# Designing a minibinder for a bacterial NAD(+)/NADH kinase

The target was a bacterial NAD(+)/NADH kinase.

Target sequence: MKNKEIKKIIIFCKLGLEDSSELKSIKNYLDNKNISHITYVNDRKNEIEFDLENVGLLISLGGDGNIISACRYLANSNIPVFGVNAGNLGFLTEFKTTEFETGMNEFLSGSYKLERPFLLSVQIKLNNGKILQKYAFNDAVFNRANHLLLADIKTSFKGDIFNNYNADGLIISTPSGSTAYNLSAGGSIIYPLSRVFMLTPICSHSLTQRPIVLPKSFFIDIISANCTLSIDGQEVFNKDEFKSVRIGLSNVRANIIRRKNSSYFRVLNEKLNWGEVR

Starting minibinder: MSEREEARLFRRAARRIIRIVRRAARANGDRRLERLVRRFARAVARGDDRAILRTQLRVVRYLNYNDYDLLIDIARYAHLIHQLLVRRARRRRR

The two are predicted to dock like this:
Amino acid sequence: MKNKEIKKIIIFCKLGLEDSSELKSIKNYLDNKNISHITYVNDRKNEIEFDLENVGLLISLGGDGNIISACRYLANSNIPVFGVNAGNLGFLTEFKTTEFETGMNEFLSGSYKLERPFLLSVQIKLNNGKILQKYAFNDAVFNRANHLLLADIKTSFKGDIFNNYNADGLIISTPSGSTAYNLSAGGSIIYPLSRVFMLTPICSHSLTQRPIVLPKSFFIDIISANCTLSIDGQEVFNKDEFKSVRIGLSNVRANIIRRKNSSYFRVLNEKLNWGEVR
Amino acid sequence: MSEREEARLFRRAARRIIRIVRRAARANGDRRLERLVRRFARAVARGDDRAILRTQLRVVRYLNYNDYDLLIDIARYAHLIHQLLVRRARRRRR
């Protein structure tokens, strides 16, 4: 993307940062560049409908969770996300607040990379028959709603029973989400641009049910009794709200700005020491 | 890998999770997170494998839901604990 002219920018601010000096600095930078902007505050619980007219960029001020929300809410828009964090950098936040101006100057001059991981499609059939289309950046997670009982989570593909999970829950993870909840629950790391998704049981009854990786061509129909459904650990559907869910890796992609010299494996090594055998 | 080696790795991973999470809880004055990690520590001390996995994942879920960016910092330790306990469970099936 060379010689890109940005007319309007969304600032997506994590709740609690709306009066921060960091937000003021971002606004001052944009004002000095004569770039129109509008600020939204992320409560992480309800989807925000952005006014996307003439918007060429979203600046996320927060952590990885704020970028995850932004990518879901921007699904189907192709608007790139520029991640700024006042704290420690994660997998998705590329720039500290002290690096904001340098990073933005690089972006505006075309000196950047665009990472475009696939989102998970989550189609929820509500009890009233309505179908909601949602997307997950990291995962969709079924958790038992009743602490006295294991969940019975039935999965099928094209009408054929795929597996029956007797567990505390089930994680359906994207490759980007493989290093998040999935990893802690025993799933494997998946390279973010892979065309697969993973099912990882949470504390299965016998602890012998293994994670499984499925190709993008698969979709899984899920019927669960007494489970909640959470999307990216942010949006939650209670056990009595839905009949069934269809999940698969979608053609919809996030758009995350990286520095030109950014290295996924450097970040992975720094965060996980993944090259260390023991 | 010998069972002695597995026990050493398990203890190291558990201590790392406890230290990382306690530090974050204290820095944020988060008493609920302190209680959750304490329950994990007690489960580890008892050697109650299912309780270890459940309390570990409750800590992980709490961190994610409450916008802590710590999942990645503890992920490899949590993963190792999971693998070791699953391996132990498979040996005991008979």
């Amino acid at each position: 993307m060379k010689n890109k002219e940005i007319k309007k920018i969304i600032i997506f601010c994590k709740l609690g940062l709306e009066d921060s000096s960091e937000l003021k600095s971002i606004k001052n930078y944009l004002d000095n560049k004569n770039i129109s902007h509008i600020t939204y505050v992320n409560d992480r619980k309800n989807e925000i409908e952005f006014d996307l007219e003439n918007v060429g960029l979203l600046i996320s001020l927060g952590g990885d969770g704020n970028i995850i929300s932004a990518c879901r809410y921007l699904a189907n828009s192709n608007i790139p996300v520029f991640g700024v964090n006042a704290g420690n950098l994660g997998f998705l936040t590329e720039f500290k607040t002290t690096e904001f101006e340098t990073g933005m100057n690089e972006f505006l001059s075309g000196s950047y990379k665009l990472e475009r991981p696939f989102l998970l499609s989550v189609q929820i059939k509500l009890n009233n028959g309505k179908i909601l289309q949602k997307y997950a950046f990291n995962d969709a997670v079924f958790n038992r709603a009743n602490h006295l009982l294991l969940a019975d989570i039935k999965t099928s593909f094209k009408g054929d029973i795929f597996n029956n999970y007797n567990a505390d829950g089930l994680i359906i993870s994207t490759p980007s989400g493989s290093t998040a909840y999935n990893l802690s629950a025993g799933g494997s790391i998946i390279y973010p641009l892979s065309r697969v998704f993973m099912l990882t049981p949470i504390c299965s009854h016998s602890l012998t049910q293994r994670p499984i990786v499925l190709p993008k061509s698969f979709f899984i129909d899920i019927i669960s009794a007494n489970c909640t459904l959470s999307i990216d650990g942010q949006e939650v559907f209670n056990k009595d709200e839905f009949k069934s869910v269809r999940i698969g890796l979608s053609n919809v992609r996030a758009n995350i700005i990286r520095r030109k010299n950014s290295s996924y494996f450097r970040v992975l090594n720094e965060k996980l020491n993944w090259g260390e055998v023991r | 890998m010998s069972e002695r080696e597995e026990a050493r790795l398990f203890r190291r991973a558990a201590r790392r999770i406890i230290r990382i999470v306690r530090r974050a809880a204290r820095a944020n004055g988060d008493r609920r997170l302190e209680r959750l990690v304490r329950r994990f520590a007690r489960a580890v001390a008892r050697g109650d494998d299912r309780a270890i996995l459940r309390t570990q994942l409750r800590v992980v879920r709490y961190l994610n839901y409450n916008d802590y960016d710590l999942l990645i910092d503890i992920a490899r330790y949590a993963h190792l604990i999971h693998q070791l306990l699953v391996r132990r469970a498979r040996r005991r099936r008979r």

None of these binders was made or assayed, so every structure and binding effect described here is a computed prediction.

## Along helix 4

The first candidate carried Asp69Tyr in the binder's fourth helix, and its predicted affinity was far lower than the starting design's. Aspartate had rested against the target's Gly63, near the similarly charged Asp64. Tyrosine instead hydrogen-bonded to the target's Asn85 and lay against Asn88, Leu89 and Gly90, while the binder's Asp67 stopped packing against the target's Lys14 and Arg44. Accommodating the ring may have disturbed its neighbors, so the starting design remained the parent.

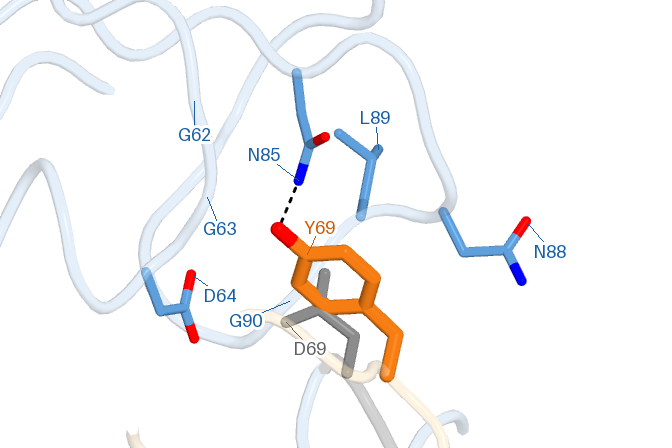
Asp69Tyr near the target's Gly63, Asp64 and Asn85, with the old binder overlaid on the new pose, the old side chain gray, the new one orange and target residues blue. Here and below, any dashes link polar atoms that lie close in one sampled model; the text follows the consensus of the predictions, so the two can differ.

Ala78Pro, further along the helix, was predicted to diminish binding sharply. Both residues touched the target's Ser184, but the binder's Arg61 lost its hydrogen bond to the target's Asn143. Proline cannot donate the backbone hydrogen bond a helix needs, so distortion was a likely cause.

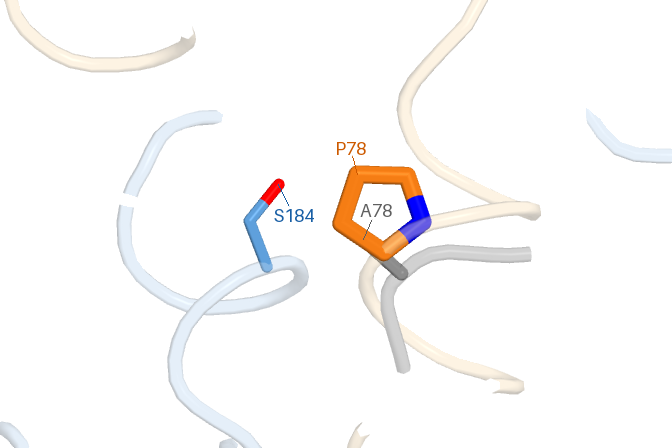
Ala78Pro beside the target's Ser184.

Gln83Met outperformed the parent in silico and replaced it. Glutamine had made no lasting contact, and methionine only grazed the target's Gly186, which hardly explained the gain. Elsewhere, contacts rearranged: the binder's Asn64 settled against the target's Tyr181, and its Tyr68 against the target's Asp64.

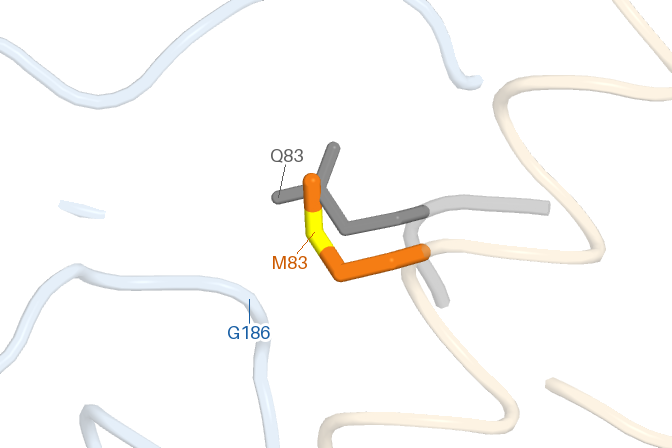
Gln83Met beside the target's Gly186.

## The end of helix 3

The next candidate combined Asn64His with Met83Gln and was predicted to bind more tightly still. Histidine kept asparagine's contact with the target's Tyr181, reached Gly233 and hydrogen-bonded to Ser230. Its ring offers both a flat packing surface and polar nitrogens, which probably suited this partly aromatic, partly polar patch.

Position 83 reverted to glutamine and lost its light contact. Asn64His was thus the only difference from the starting design, and could be credited with the gain over it. This candidate became the parent.

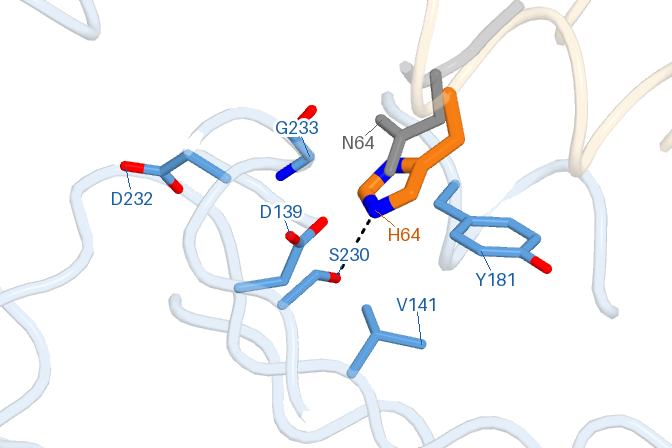
Asn64His among the target's Tyr181, Ser230 and Gly233.

## Where helices 3 and 4 meet the target

With Ile72Val and Ala75Pro, both in helix 4, predicted affinity fell steeply. Isoleucine had packed against the target's Phe91 and Ala180, whereas valine merely brushed Glu270 and Lys271. Alanine had sat lightly against the target's Thr179, Leu183 and Ser184, but proline met Leu272 as the whole binder shifted. This pair alone could not show which substitution was responsible.

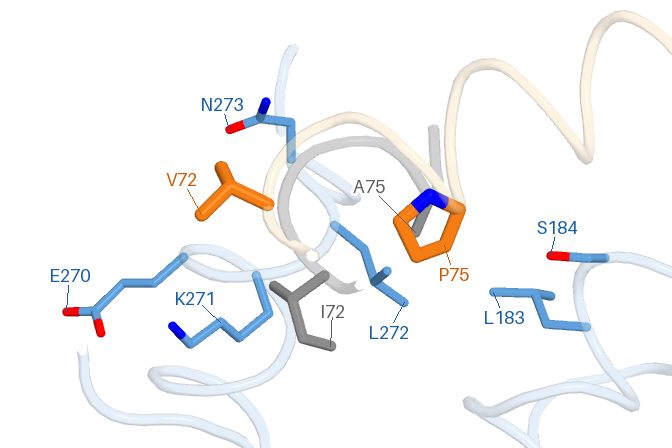
Ile72Val and Ala75Pro near the target's Leu183, Glu270, Lys271 and Leu272, with the old binder overlaid on the new pose.

Pairing Leu53Asn in helix 3 with Ala75Pro also underperformed badly in silico. Leucine had covered the target's Ser204 and Leu207, and the more polar asparagine kept only Leu207. Proline pressed on the target's Leu183, and the binder's Leu57 left the target's Ile202 and Ser204. The recurring proline was a suspect, leaving asparagine's own effect uncertain.

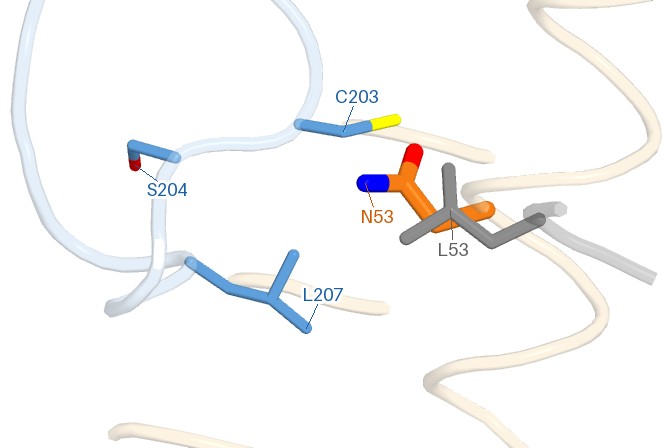
Leu53Asn near the target's Cys203, Ser204 and Leu207.

Leu57Ile, in helix 3, left predicted affinity about the same and was not kept. Both side chains packed against the target's Ile202 and Ser204, suggesting that this spot accepted either hydrophobic shape. A new hydrogen bond from the binder's His64 to the target's Asp139 brought no evident benefit.

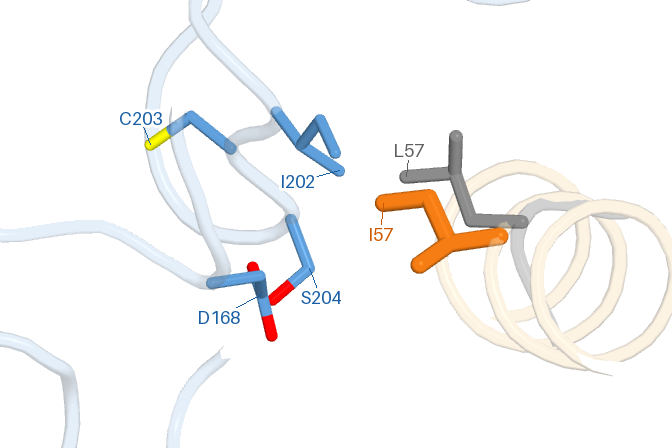
Leu57Ile beside the target's Ile202 and Ser204.

On its own, Ala75Pro was predicted to bind far more weakly. Proline traded alanine's light contacts for packing on the target's Ala180 and Leu183, but the binder moved, and its Leu53 and Leu57 came away from the target's Ser204. A disrupted helix was the likely reason, and this substitution could have accounted for both preceding proline pairs.

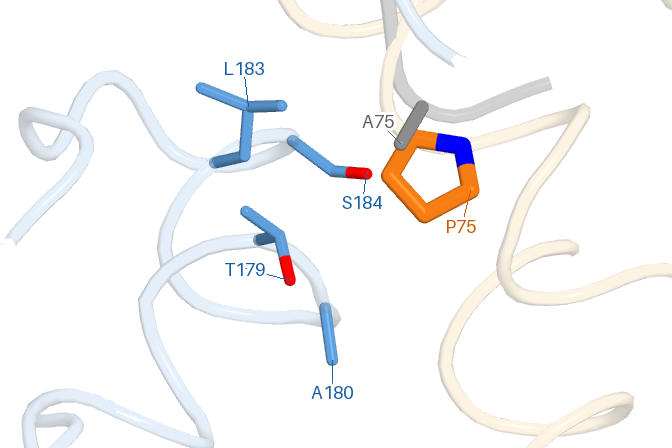
Ala75Pro among the target's Thr179, Ala180, Leu183 and Ser184.

## The helix 4 face around the target's Ala180 and Ser184

Ala78Tyr was expected to hurt binding. The large ring found no partner beyond the target's Ser184, which alanine already touched, although the binder's Gln56 gained a hydrogen bond to that serine's backbone. The contacts did not explain the loss, though crowding was plausible.

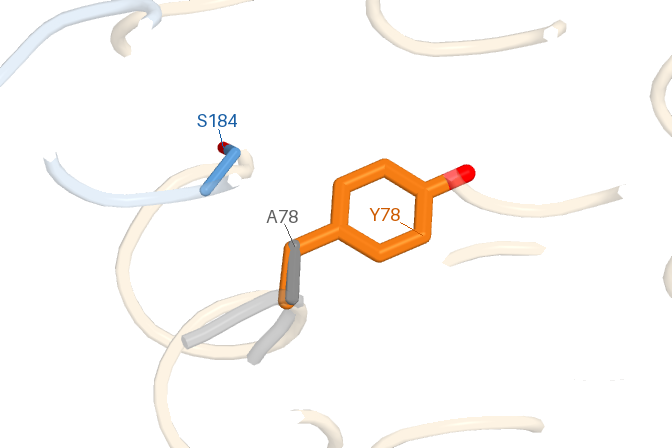
Ala78Tyr against the target's Ser184.

A candidate with Tyr68Phe and Ala75Tyr had much lower predicted affinity. The binder's Tyr68 had packed against the target's Asp64, Gly65, Ile68, Asn138 and Ala180, and hydrogen-bonded to Asn138. Phenylalanine, lacking the hydroxyl, retained only Asp64 and Ala180. The new Tyr75 pressed on the target's Thr179 and Ala180, while the binder's Ile72 lost the target's Phe91. The missing hydrogen bond, the added bulk or both could have been responsible.

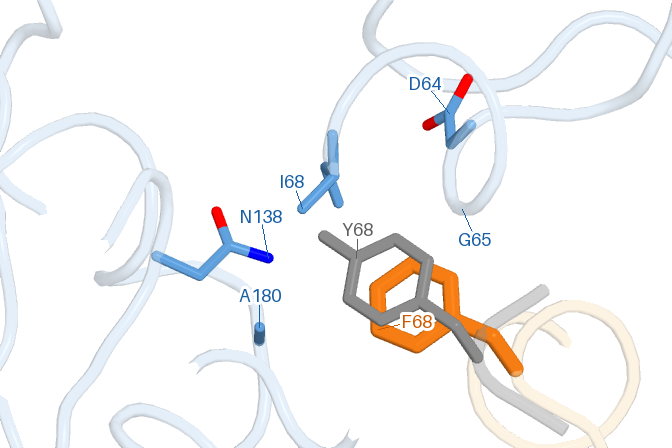
Tyr68Phe among the target's Asp64, Gly65, Ile68, Asn138 and Ala180.

Together, Arg61His in helix 3 and Ala75Ile were predicted to diminish binding. Histidine preserved arginine's contact with the target's Asn143 and added a hydrogen bond to Tyr181. Isoleucine packed against the target's Ala180, Leu183 and Ser184, but the binder's Arg76 lost its hydrogen bond to the backbone of the target's Lys271. A branched side chain may have wedged helix 4 outward, though neither substitution was tried alone.

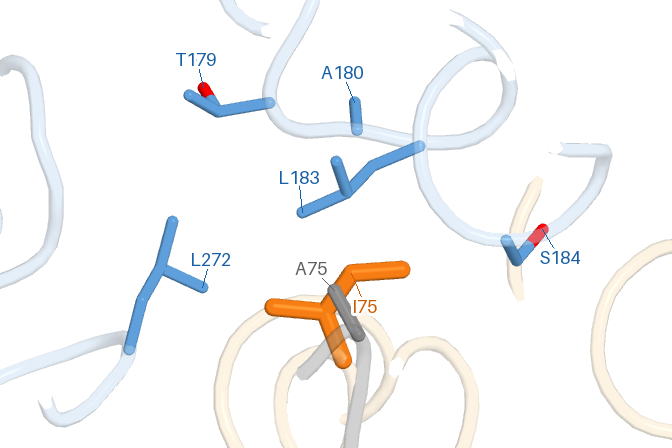
Ala75Ile among the target's Ala180, Leu183 and Ser184.

## Charged positions and their neighbors

Asp69Glu made no appreciable difference in silico, and the parent stayed. Aspartate had touched the target's Gly63 and hydrogen-bonded to the backbone of Asp64. Glutamate gave up the former but bonded to the backbones of both Asp64 and Gly65. Either carboxylate apparently suited this stretch of backbone, where tyrosine had not.

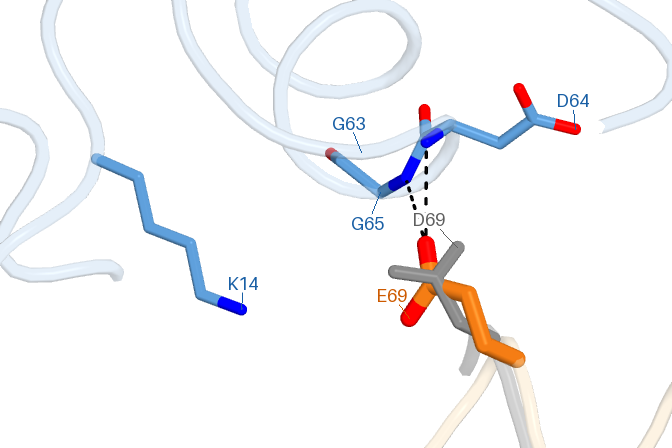
Asp69Glu near the target's Gly63, Asp64 and Gly65.

Ala78Tyr returned alongside Arg90Met, and the candidate underperformed the parent in silico. Tyrosine again touched only the target's Ser184. Methionine, near the end of helix 4, removed a positive charge close to the target's Arg210 but made no stable contact. The result resembled Ala78Tyr alone, so any relief of repulsion seemed too small to compensate.

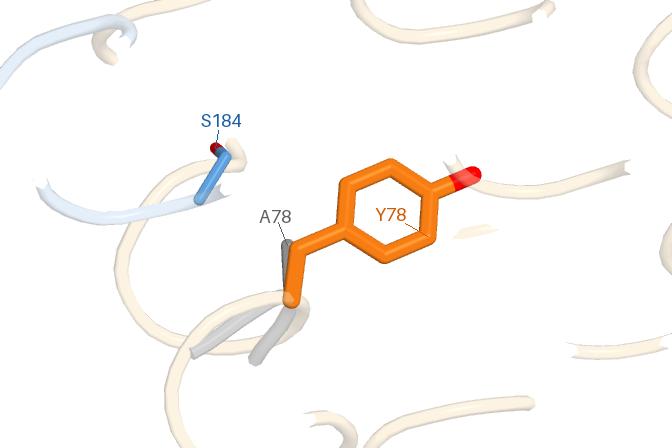
Ala78Tyr beside the target's Ser184, in the candidate that also carried Arg90Met.

For Leu57Glu with Ile72Val, predicted affinity was essentially unchanged, and neither was kept. Glutamate retained leucine's contact with the target's Ile202, exchanged Ser204 for Cys203 and hydrogen-bonded to Tyr181. Valine reached the target's Phe91 and Ala180, just as isoleucine had. Both positions seemed tolerant, although opposing effects could have cancelled.

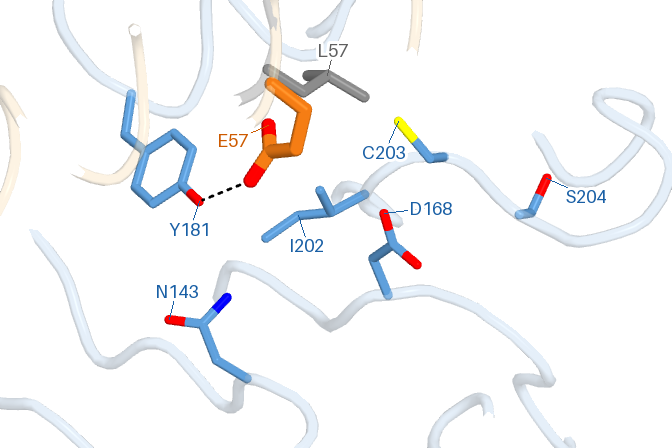
Leu57Glu among the target's Tyr181, Ile202, Cys203 and Ser204.

## What the target wants

The best design was the fourth candidate, which differed from the start only by Asn64His and was predicted to bind far more tightly.

Final minibinder: MSEREEARLFRRAARRIIRIVRRAARANGDRRLERLVRRFARAVARGDDRAILRTQLRVVRYLHYNDYDLLIDIARYAHLIHQLLVRRARRRRR

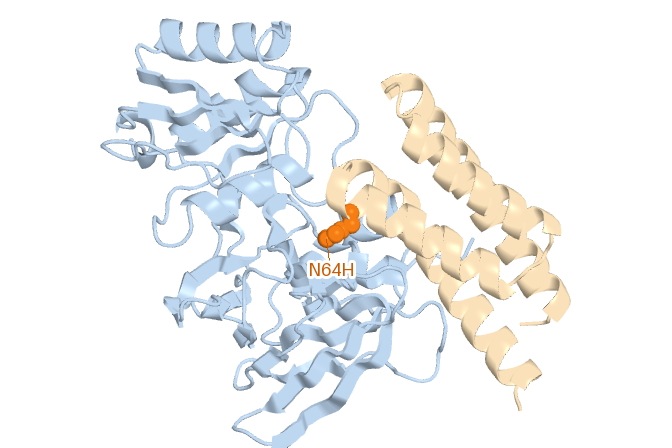
The final complex, with the target pale blue, the binder pale orange and the Asn64His side chain as orange spheres.

The predictions favored an interface carried by helices 3 and 4. The clearest gain came from histidine at binder position 64, able to pack on the target's Tyr181 while hydrogen-bonding to Ser230. Asp or Glu suited position 69, facing the target's backbone. The binder's Tyr68, with its bond to the target's Asn138, looked worth keeping, though it was never changed alone.

Modelled hydrophobic packing came from the binder's Leu53, Val60, Leu71 and Ile72, with some latitude at 72 and at position 57, where Leu, Ile and perhaps Glu served. The binder's Arg76, His79 and His82 hydrogen-bonded to target backbone and its Asp73 paired with the target's Lys271, but these were never varied.

Finally, the predictions favored small alanines at binder positions 75 and 78, facing the target's Leu183 and Ser184. They argued against proline at either position, tyrosine at 69 or 78 and, less certainly, bulky side chains at 75.